A binder for this site on a DUF3168 domain-containing protein from Curtobacterium has to cover a chemically mixed surface, where helices, strands and loops place charged side chains beside leucine, proline and exposed backbone. The starting design, an 86-residue minibinder, meets it with helices 1 and 3. All structures and outcomes here come from computational prediction, and none is a laboratory measurement.

Target sequence: MSPRTERAQQIADLIDNAVRTDGLDGVLVTINGLEVPQGAPDGAVIILPPRLTFPTYHQTEATWELLVTAGPVDNHIVAWDRIDSIVAAIAPGLDVTVAEPASFAPNAGPPLSAYLLTYTDPE

Starting binder sequence: SEKKEKAKYFLRQAKEVMRKLRESLKLAEKGDFEGAEKLLKEQKESIEKLEKLRDPDSDYQRMVIEEIKQKFEKYAETVKKIKESQ

Folding the sequences together gives this model.
Amino acid sequence: MSPRTERAQQIADLIDNAVRTDGLDGVLVTINGLEVPQGAPDGAVIILPPRLTFPTYHQTEATWELLVTAGPVDNHIVAWDRIDSIVAAIAPGLDVTVAEPASFAPNAGPPLSAYLLTYTDPE
Amino acid sequence: SEKKEKAKYFLRQAKEVMRKLRESLKLAEKGDFEGAEKLLKEQKESIEKLEKLRDPDSDYQRMVIEEIKQKFEKYAETVKKIKESQ
């Protein structure tokens, strides 16, 4: 497993512990979005491959994108409430700098509401 | 509760450490290596305080400290490399 893949798993484990500590049972934290159950009824956090920047020739910075999503598809208020709870659980203990509205395209079914969180990690 | 407030304080202090690690790199990028190294030294002390503050029963707080220590090493190494390239 590459160092970057190992780092993704470390970030996933940290997030999983954060949501469990806040009592959010059933939230799936994964590096593989295909694992998200249809409709994401309990919510999910998907760790996407990072964006890389090179501020100097001595530096690589990885900007990890965390896609926080939840269903139901047909009740946006309930979905947003769950998404907000997940974000509230993970943001204080991580160095999350940005949250942007987004959508998640699951393997089956219509797109789900999401927030895309940015987590910057020097390499 | 007192335990819950202590956990909030821990997380607030952890986030400040991470922010100041980023600031140390910004200082080094501007050529202020004395400022960068002083800030790193201060954060090393803050990490030691976080270790004493953490709830020994909290896996999450343990993982947060491990995360910060890993970030500290990466930032300190990057500051050193920038300085040596001058």

Each candidate is built on the running best and compared with it. Changes always refer to the binder.

Gln70Met, in helix 3, ranks level with the starting design. Glutamine only grazes the target's Arg7 and Gln10, and methionine just brushes Arg7, so little is exchanged at this fringe position. The change is not kept.

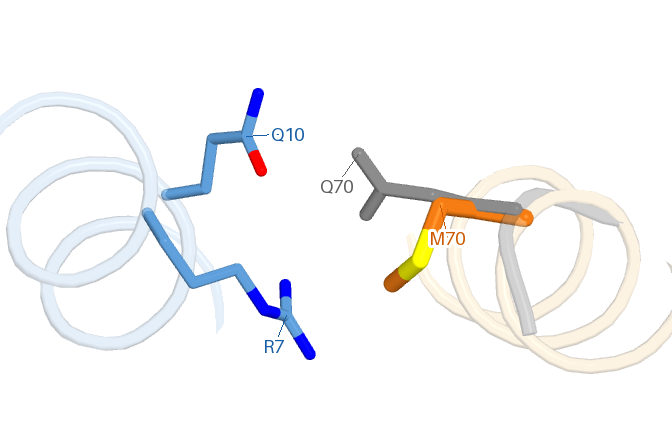
Gln70Met beside target Arg7 and Gln10, with the old side chain gray, the new one orange and target residues blue. In every panel, a dashed line is a polar contact in that particular model; the description keeps to bonds found in a majority of the models.

Met63Leu/Glu67Asp/Gln70Met, all in helix 3, ranks higher and becomes the running best. Leu63 keeps methionine's contact with the target's Leu14 and Asn17. Asp67 retains the salt bridge to target Arg7, giving up a hydrogen bond to Tyr119 but also an unfavorable closeness to Asp121. Met70 now rests against Arg7. The shorter acid may keep the attraction with less repulsion, though no change can be credited alone.

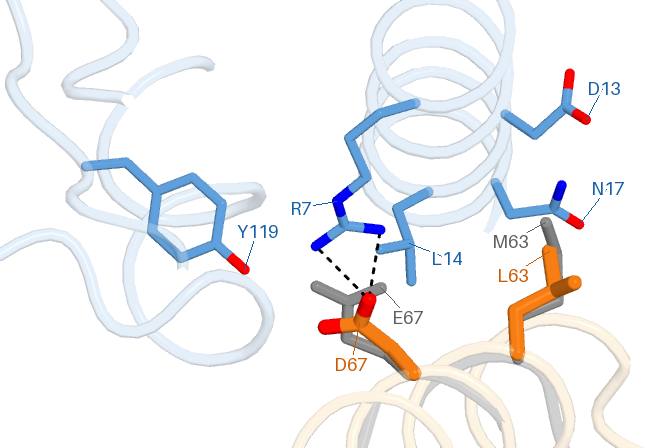
Glu67Asp and Met63Leu with target Arg7, Asp13, Leu14, Asn17 and Tyr119.

Glu29Asp/Asp59Asn/Lys71Leu ranks far lower, and the model cannot place the binder reliably. In the running best, Glu29 of helix 1 hydrogen-bonds to the target's Gln59, Lys71 of helix 3 hydrogen-bonds to its Tyr119, and the binder's Asp59 is marginal. Without new contacts to inspect, the cause stays open.

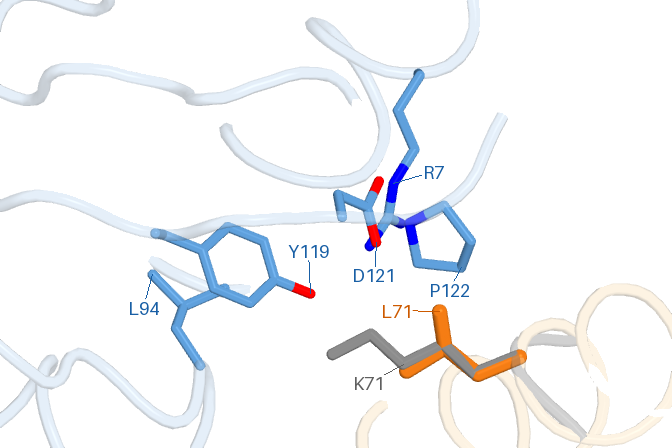
Lys71Leu, overlaid on the earlier pose, near target Arg7, Tyr119 and Asp121.

Arg22Tyr/Asp67Gln/Tyr75Ile is expected to reduce affinity sharply and yields no dependable binding mode. It removes the charges that pair Arg22 of helix 1 with the target's Asp95 and Asp67 with its Arg7, along with the ring lying against its Pro122. The lost salt bridges are plausible causes.

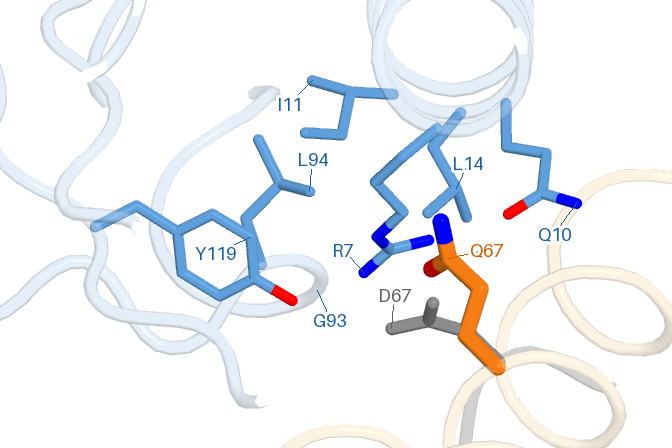
Asp67Gln, overlaid on the earlier pose, near target Arg7, Leu14 and Tyr119.

Glu29Asn/Tyr60Leu/Ile82Val ranks lower. Asn29 loses the hydrogen bond to the target's Gln59, while Val82, like the isoleucine before it, hardly reaches that residue. In helix 3, Leu60 meets the same target residues as tyrosine, Asn17, Ala18 and Thr21, but perhaps covers them less fully. The binder's Lys15 also loses a salt bridge to target Asp95.

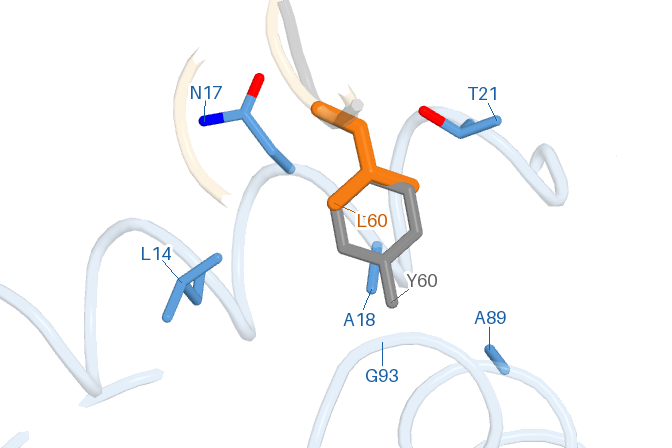
Tyr60Leu with target Asn17, Ala18 and Thr21.

With Lys15Ala/Lys71Asn/Tyr75Arg, affinity is expected to fall. Lys15, in helix 1, pairs with the target's Asp95 and bonds to the backbone of Val96, whereas alanine only skims Pro92. Asn71 preserves the hydrogen bond to target Tyr119, and Arg75 still meets Pro122. The loss at position 15 is the most visible, but it is not isolated.

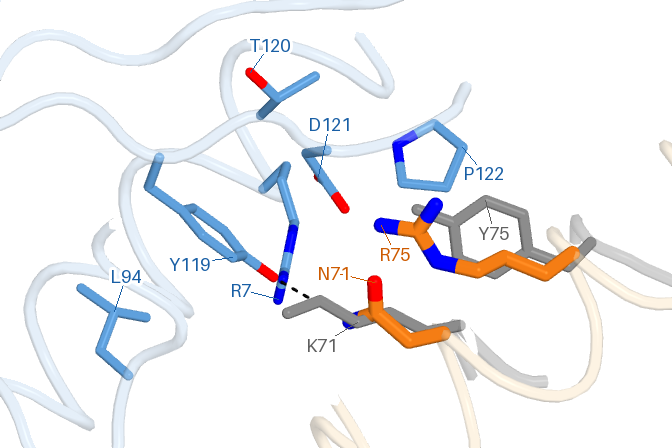
Lys71Asn and Tyr75Arg near target Tyr119, Asp121 and Pro122.

Lys15Val/Met18Lys/Lys71Leu is expected to enhance affinity and is carried forward. Val15 trades its predecessor's salt bridge for close contact with the target's Asp95, and the binder's Arg19 takes up the charge pairing. Lys18 exchanges methionine's packing for a hydrogen bond to the backbone of target Gly93. Leu71 leaves Tyr119 for Asp121 and removes a positive charge near the target's Arg7, which may help. Lys71Leu is therefore tolerable here, despite its earlier appearance in a poor combination.

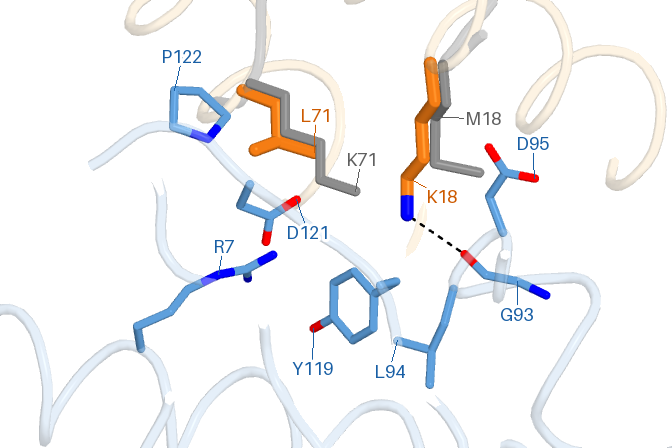
Lys71Leu and Met18Lys with target Arg7, Gly93, Asp95, Tyr119 and Asp121.

Arg22Lys/Glu29Thr/Tyr60Leu ranks below the running best. Lys22 keeps the salt bridge to the target's Asp95 and adds a bond to the Thr120 backbone, and Leu60 still lies along Asn17 and Ala18. Thr29 loses the hydrogen bond to target Gln59. With gains as well as losses, the contacts do not settle the cause.

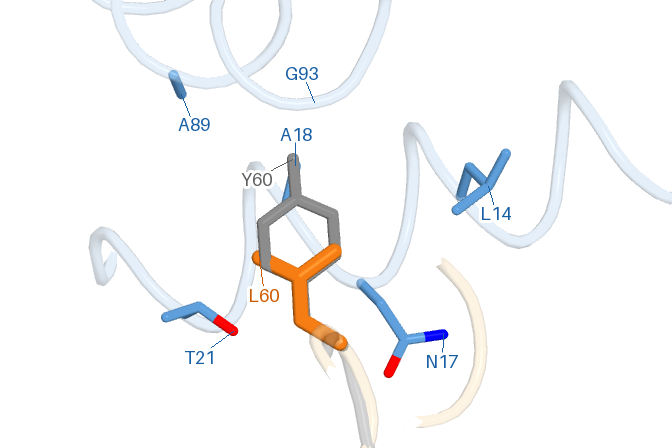
Tyr60Leu near target Leu14, Asn17, Ala18 and Thr21.

Leu11Asp, in helix 1, ranks much lower. Leucine lightly touches the target's Pro92 and Gly93, while aspartate sits against Pro92, and new hydrogen bonds even appear elsewhere. The likely cost is stripping water from a carboxylate beside a nonpolar ring that offers it no partner.

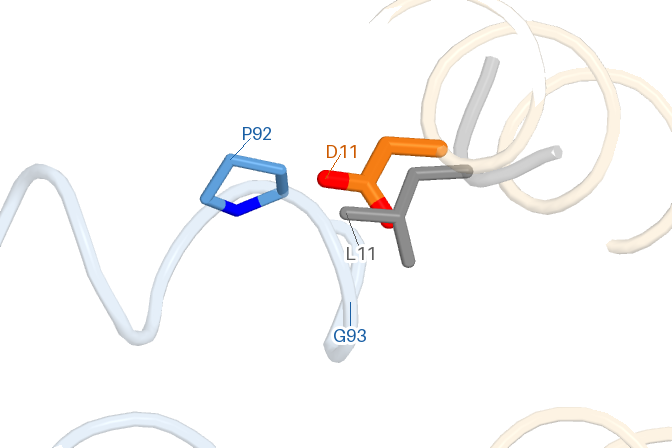
Leu11Asp beside target Pro92 and Gly93.

For Arg22Phe, a large drop in affinity is expected. Arginine forms a salt bridge with the target's Asp95, which a phenyl ring cannot do, and no credible complex emerges. This single change, in line with the earlier tyrosine, suggests that the position needs a positive charge.

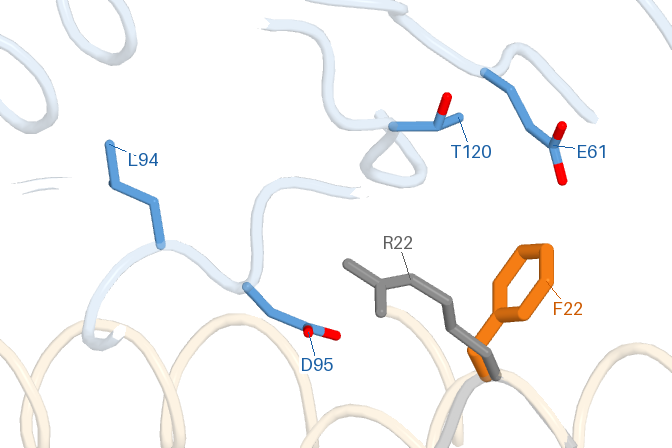
Arg22Phe, overlaid on the earlier pose, near target Glu61, Asp95 and Thr120.

Lys18Ile/Leu63Ser/Tyr75Arg ranks far lower. The binder moves to a different pose, with Ile18 against the target's Ile77 and Trp80, Ser63 hydrogen-bonded to its His76, and Arg75 without a steady partner. Giving up the bond to target Gly93 and the packing at Leu14 and Pro122 together probably leaves too little to hold the original site.

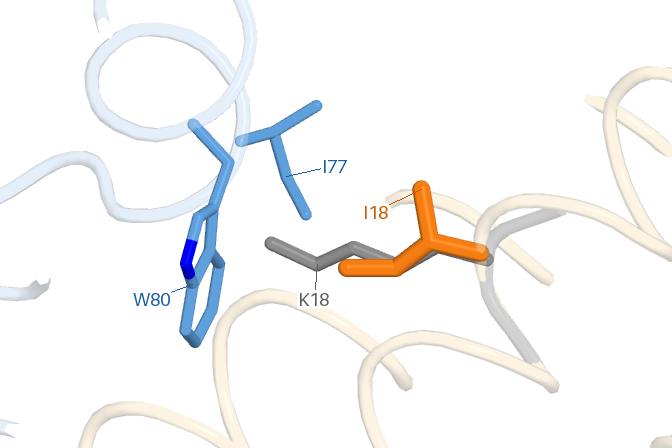
Lys18Ile with target Ile77 and Trp80, the old binder overlaid on the new pose.

Glu29Lys ranks higher and becomes the running best. Glutamate hydrogen-bonds to the target's Gln59 but sits near the like-charged Glu61, with which lysine forms a salt bridge. Turning repulsion into attraction probably explains the gain, and neither asparagine nor threonine could supply that pairing. The binder's Arg22 also picks up target Asp121 and the backbone of Asp95.

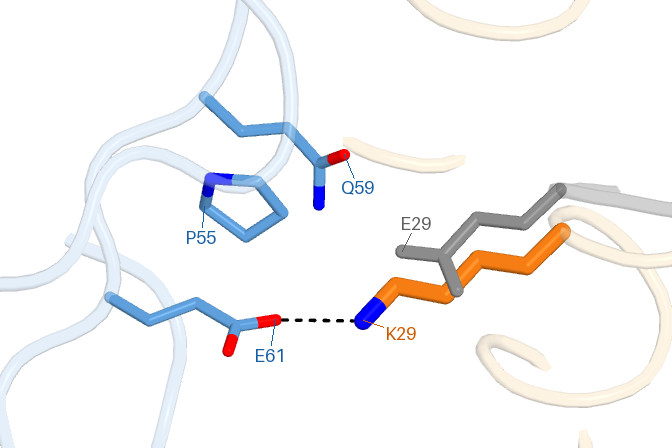
Glu29Lys with target Pro55, Gln59 and Glu61.

Lys18Trp/Tyr75Trp/Lys81Ala is expected to reduce affinity greatly, and the binder finds no well-defined position. Lys18 had bonded to the target's Gly93 backbone, and Tyr75 had hydrogen-bonded to Asp121 while covering Pro122. Lys81 had scarcely reached target His58. The bulky indoles may be unable to reproduce those fits.

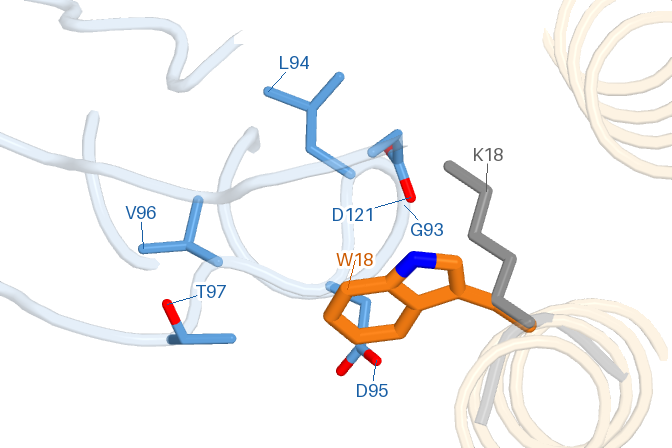
Lys18Trp, overlaid on the earlier pose, near target Gly93, Leu94 and Asp95.

Asp59Gly/Glu66Thr/Lys74Tyr, all in helix 3, ranks far lower, with no trustworthy placement. The binder's Asp59 and Glu66 only skirt the target, and Lys74 lies against its Glu123. Glycine and threonine may weaken the helix, and tyrosine removes a positive charge near an acidic stretch, but these effects cannot be separated.

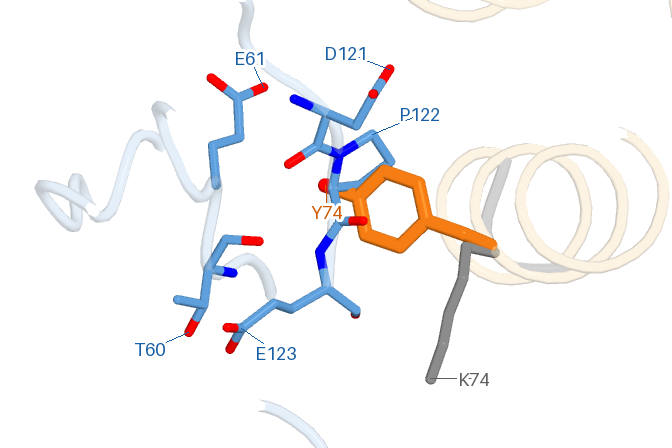
Lys74Tyr, overlaid on the earlier pose, near target Asp121, Pro122 and Glu123.

Leu63Ile is expected to reduce affinity. Leucine spans the target's Asp13, Leu14 and Asn17, whereas isoleucine misses Asp13, and the binder's Lys18 and Arg22 loosen their contact with target Asp95. Branching close to the backbone may fit this helical surface less well and shift the binder slightly.

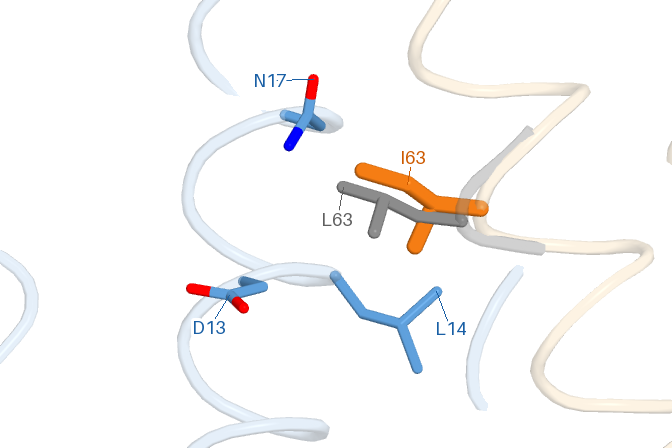
Leu63Ile with target Asp13, Leu14 and Asn17.

Asp67Asn ranks much lower and leaves the binding mode unresolved. Asparagine is nearly the same shape as aspartate but lacks the charge for a salt bridge to the target's Arg7. Both acids tried here support a complex and neither amide does, which points to charge as the requirement.

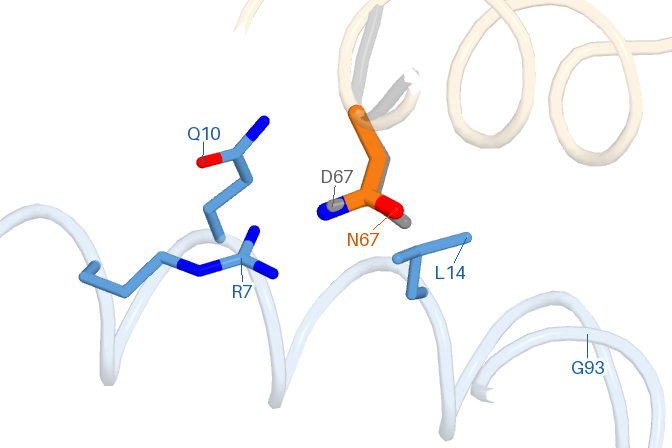
Asp67Asn, overlaid on the earlier pose, near target Arg7, Gln10 and Leu14.

Arg22Lys/Asp59Ser/Glu66Asp ranks lower. Lys22 holds the salt bridge to the target's Asp95 but loses arginine's links to that residue's backbone and to Asp121. The binder's Tyr75 also lets go of Asp121. Positions 59 and 66 contribute little contact before or after, so the loss of arginine's broad, branched head is a plausible, though unproven, cause.

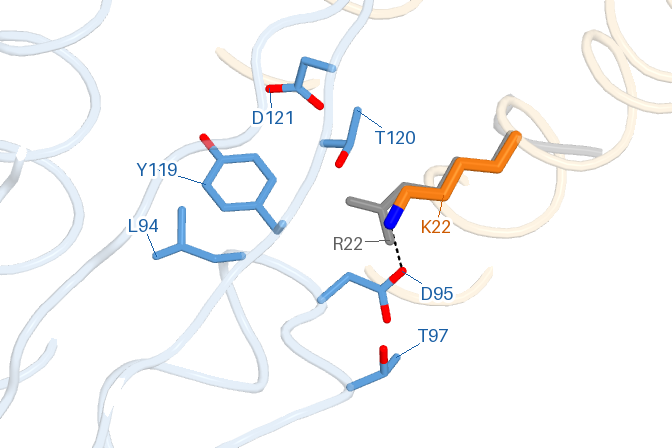
Arg22Lys with target Asp95, Thr120 and Asp121.

Val15Asp is expected to reduce affinity substantially. Valine rests on the target's Pro92, while aspartate brings a negative charge close to its Asp95, and the binder's Arg19 loses its salt bridge there. Repulsion is the likely reason, since lysine and valine are both accommodated at this position.

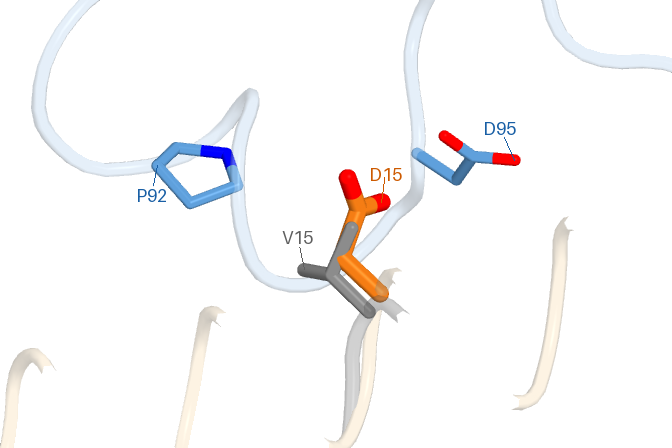
Val15Asp between target Pro92 and Asp95.

Leu63Tyr ranks far lower. Tyrosine reaches the same target residues as leucine, Asp13, Leu14 and Asn17, so the local contacts do not explain the drop. Across the interface, the binder's Lys18 slips off target Asp95 and Arg22 loses Asp121, suggesting that the larger ring displaces helix 1.

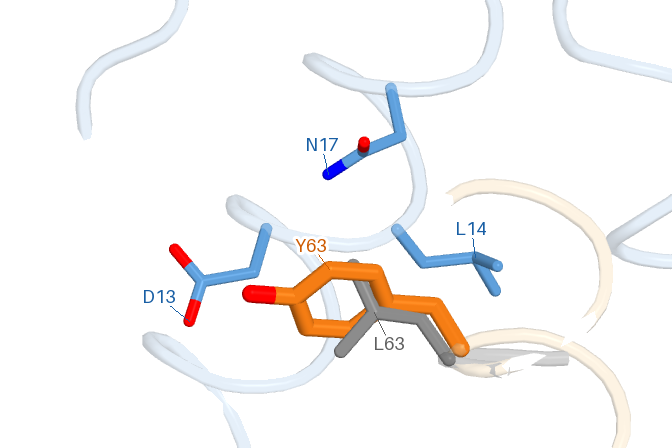
Leu63Tyr with target Asp13, Leu14 and Asn17.

The best design overall carries Lys15Val/Met18Lys/Glu29Lys/Met63Leu/Glu67Asp/Gln70Met/Lys71Leu. It ranks far higher than the starting design, and its interface is predicted with confidence.

Final binder sequence: SEKKEKAKYFLRQAVEVKRKLRESLKLAKKGDFEGAEKLLKEQKESIEKLEKLRDPDSDYQRLVIEDIKMLFEKYAETVKKIKESQ

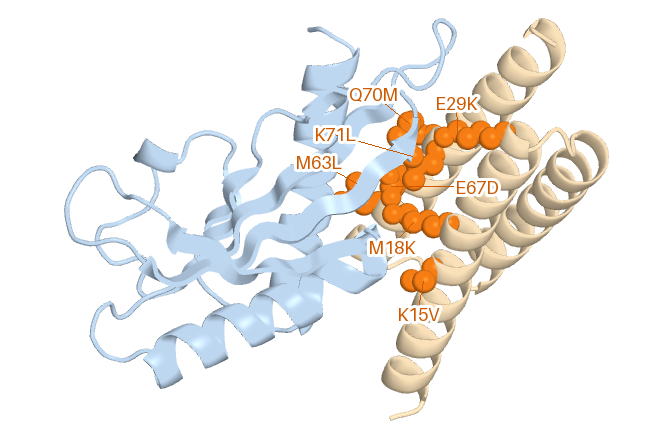
The final complex, with the target pale blue, the binder pale orange and side chains that differ from the start as orange spheres.

Against this target, the predictions favor matched charges with well-fitted nonpolar side chains between them. Helix 1 does best with positive residues facing the target's acids: Arg22 for Asp95 and Asp121, and Lys29 for Glu61, supported by Arg19 at Asp95 and Lys18 at the Gly93 backbone. Helix 3 needs an acid at position 67 for the target's Arg7, and aspartate serves in the best design.

For packing, the predictions favor Leu63 against the target's Leu14 and Asn17, and nonpolar residues at binder positions 11 and 15 beside its Pro92. Tyr60 along the target helix and Tyr75 over Pro122 seem worth keeping, although they are only ever replaced in combination. The predictions argue against aspartate at 11 or 15, an aromatic ring at 22, a neutral amide at 67, and isoleucine or, especially, tyrosine at 63.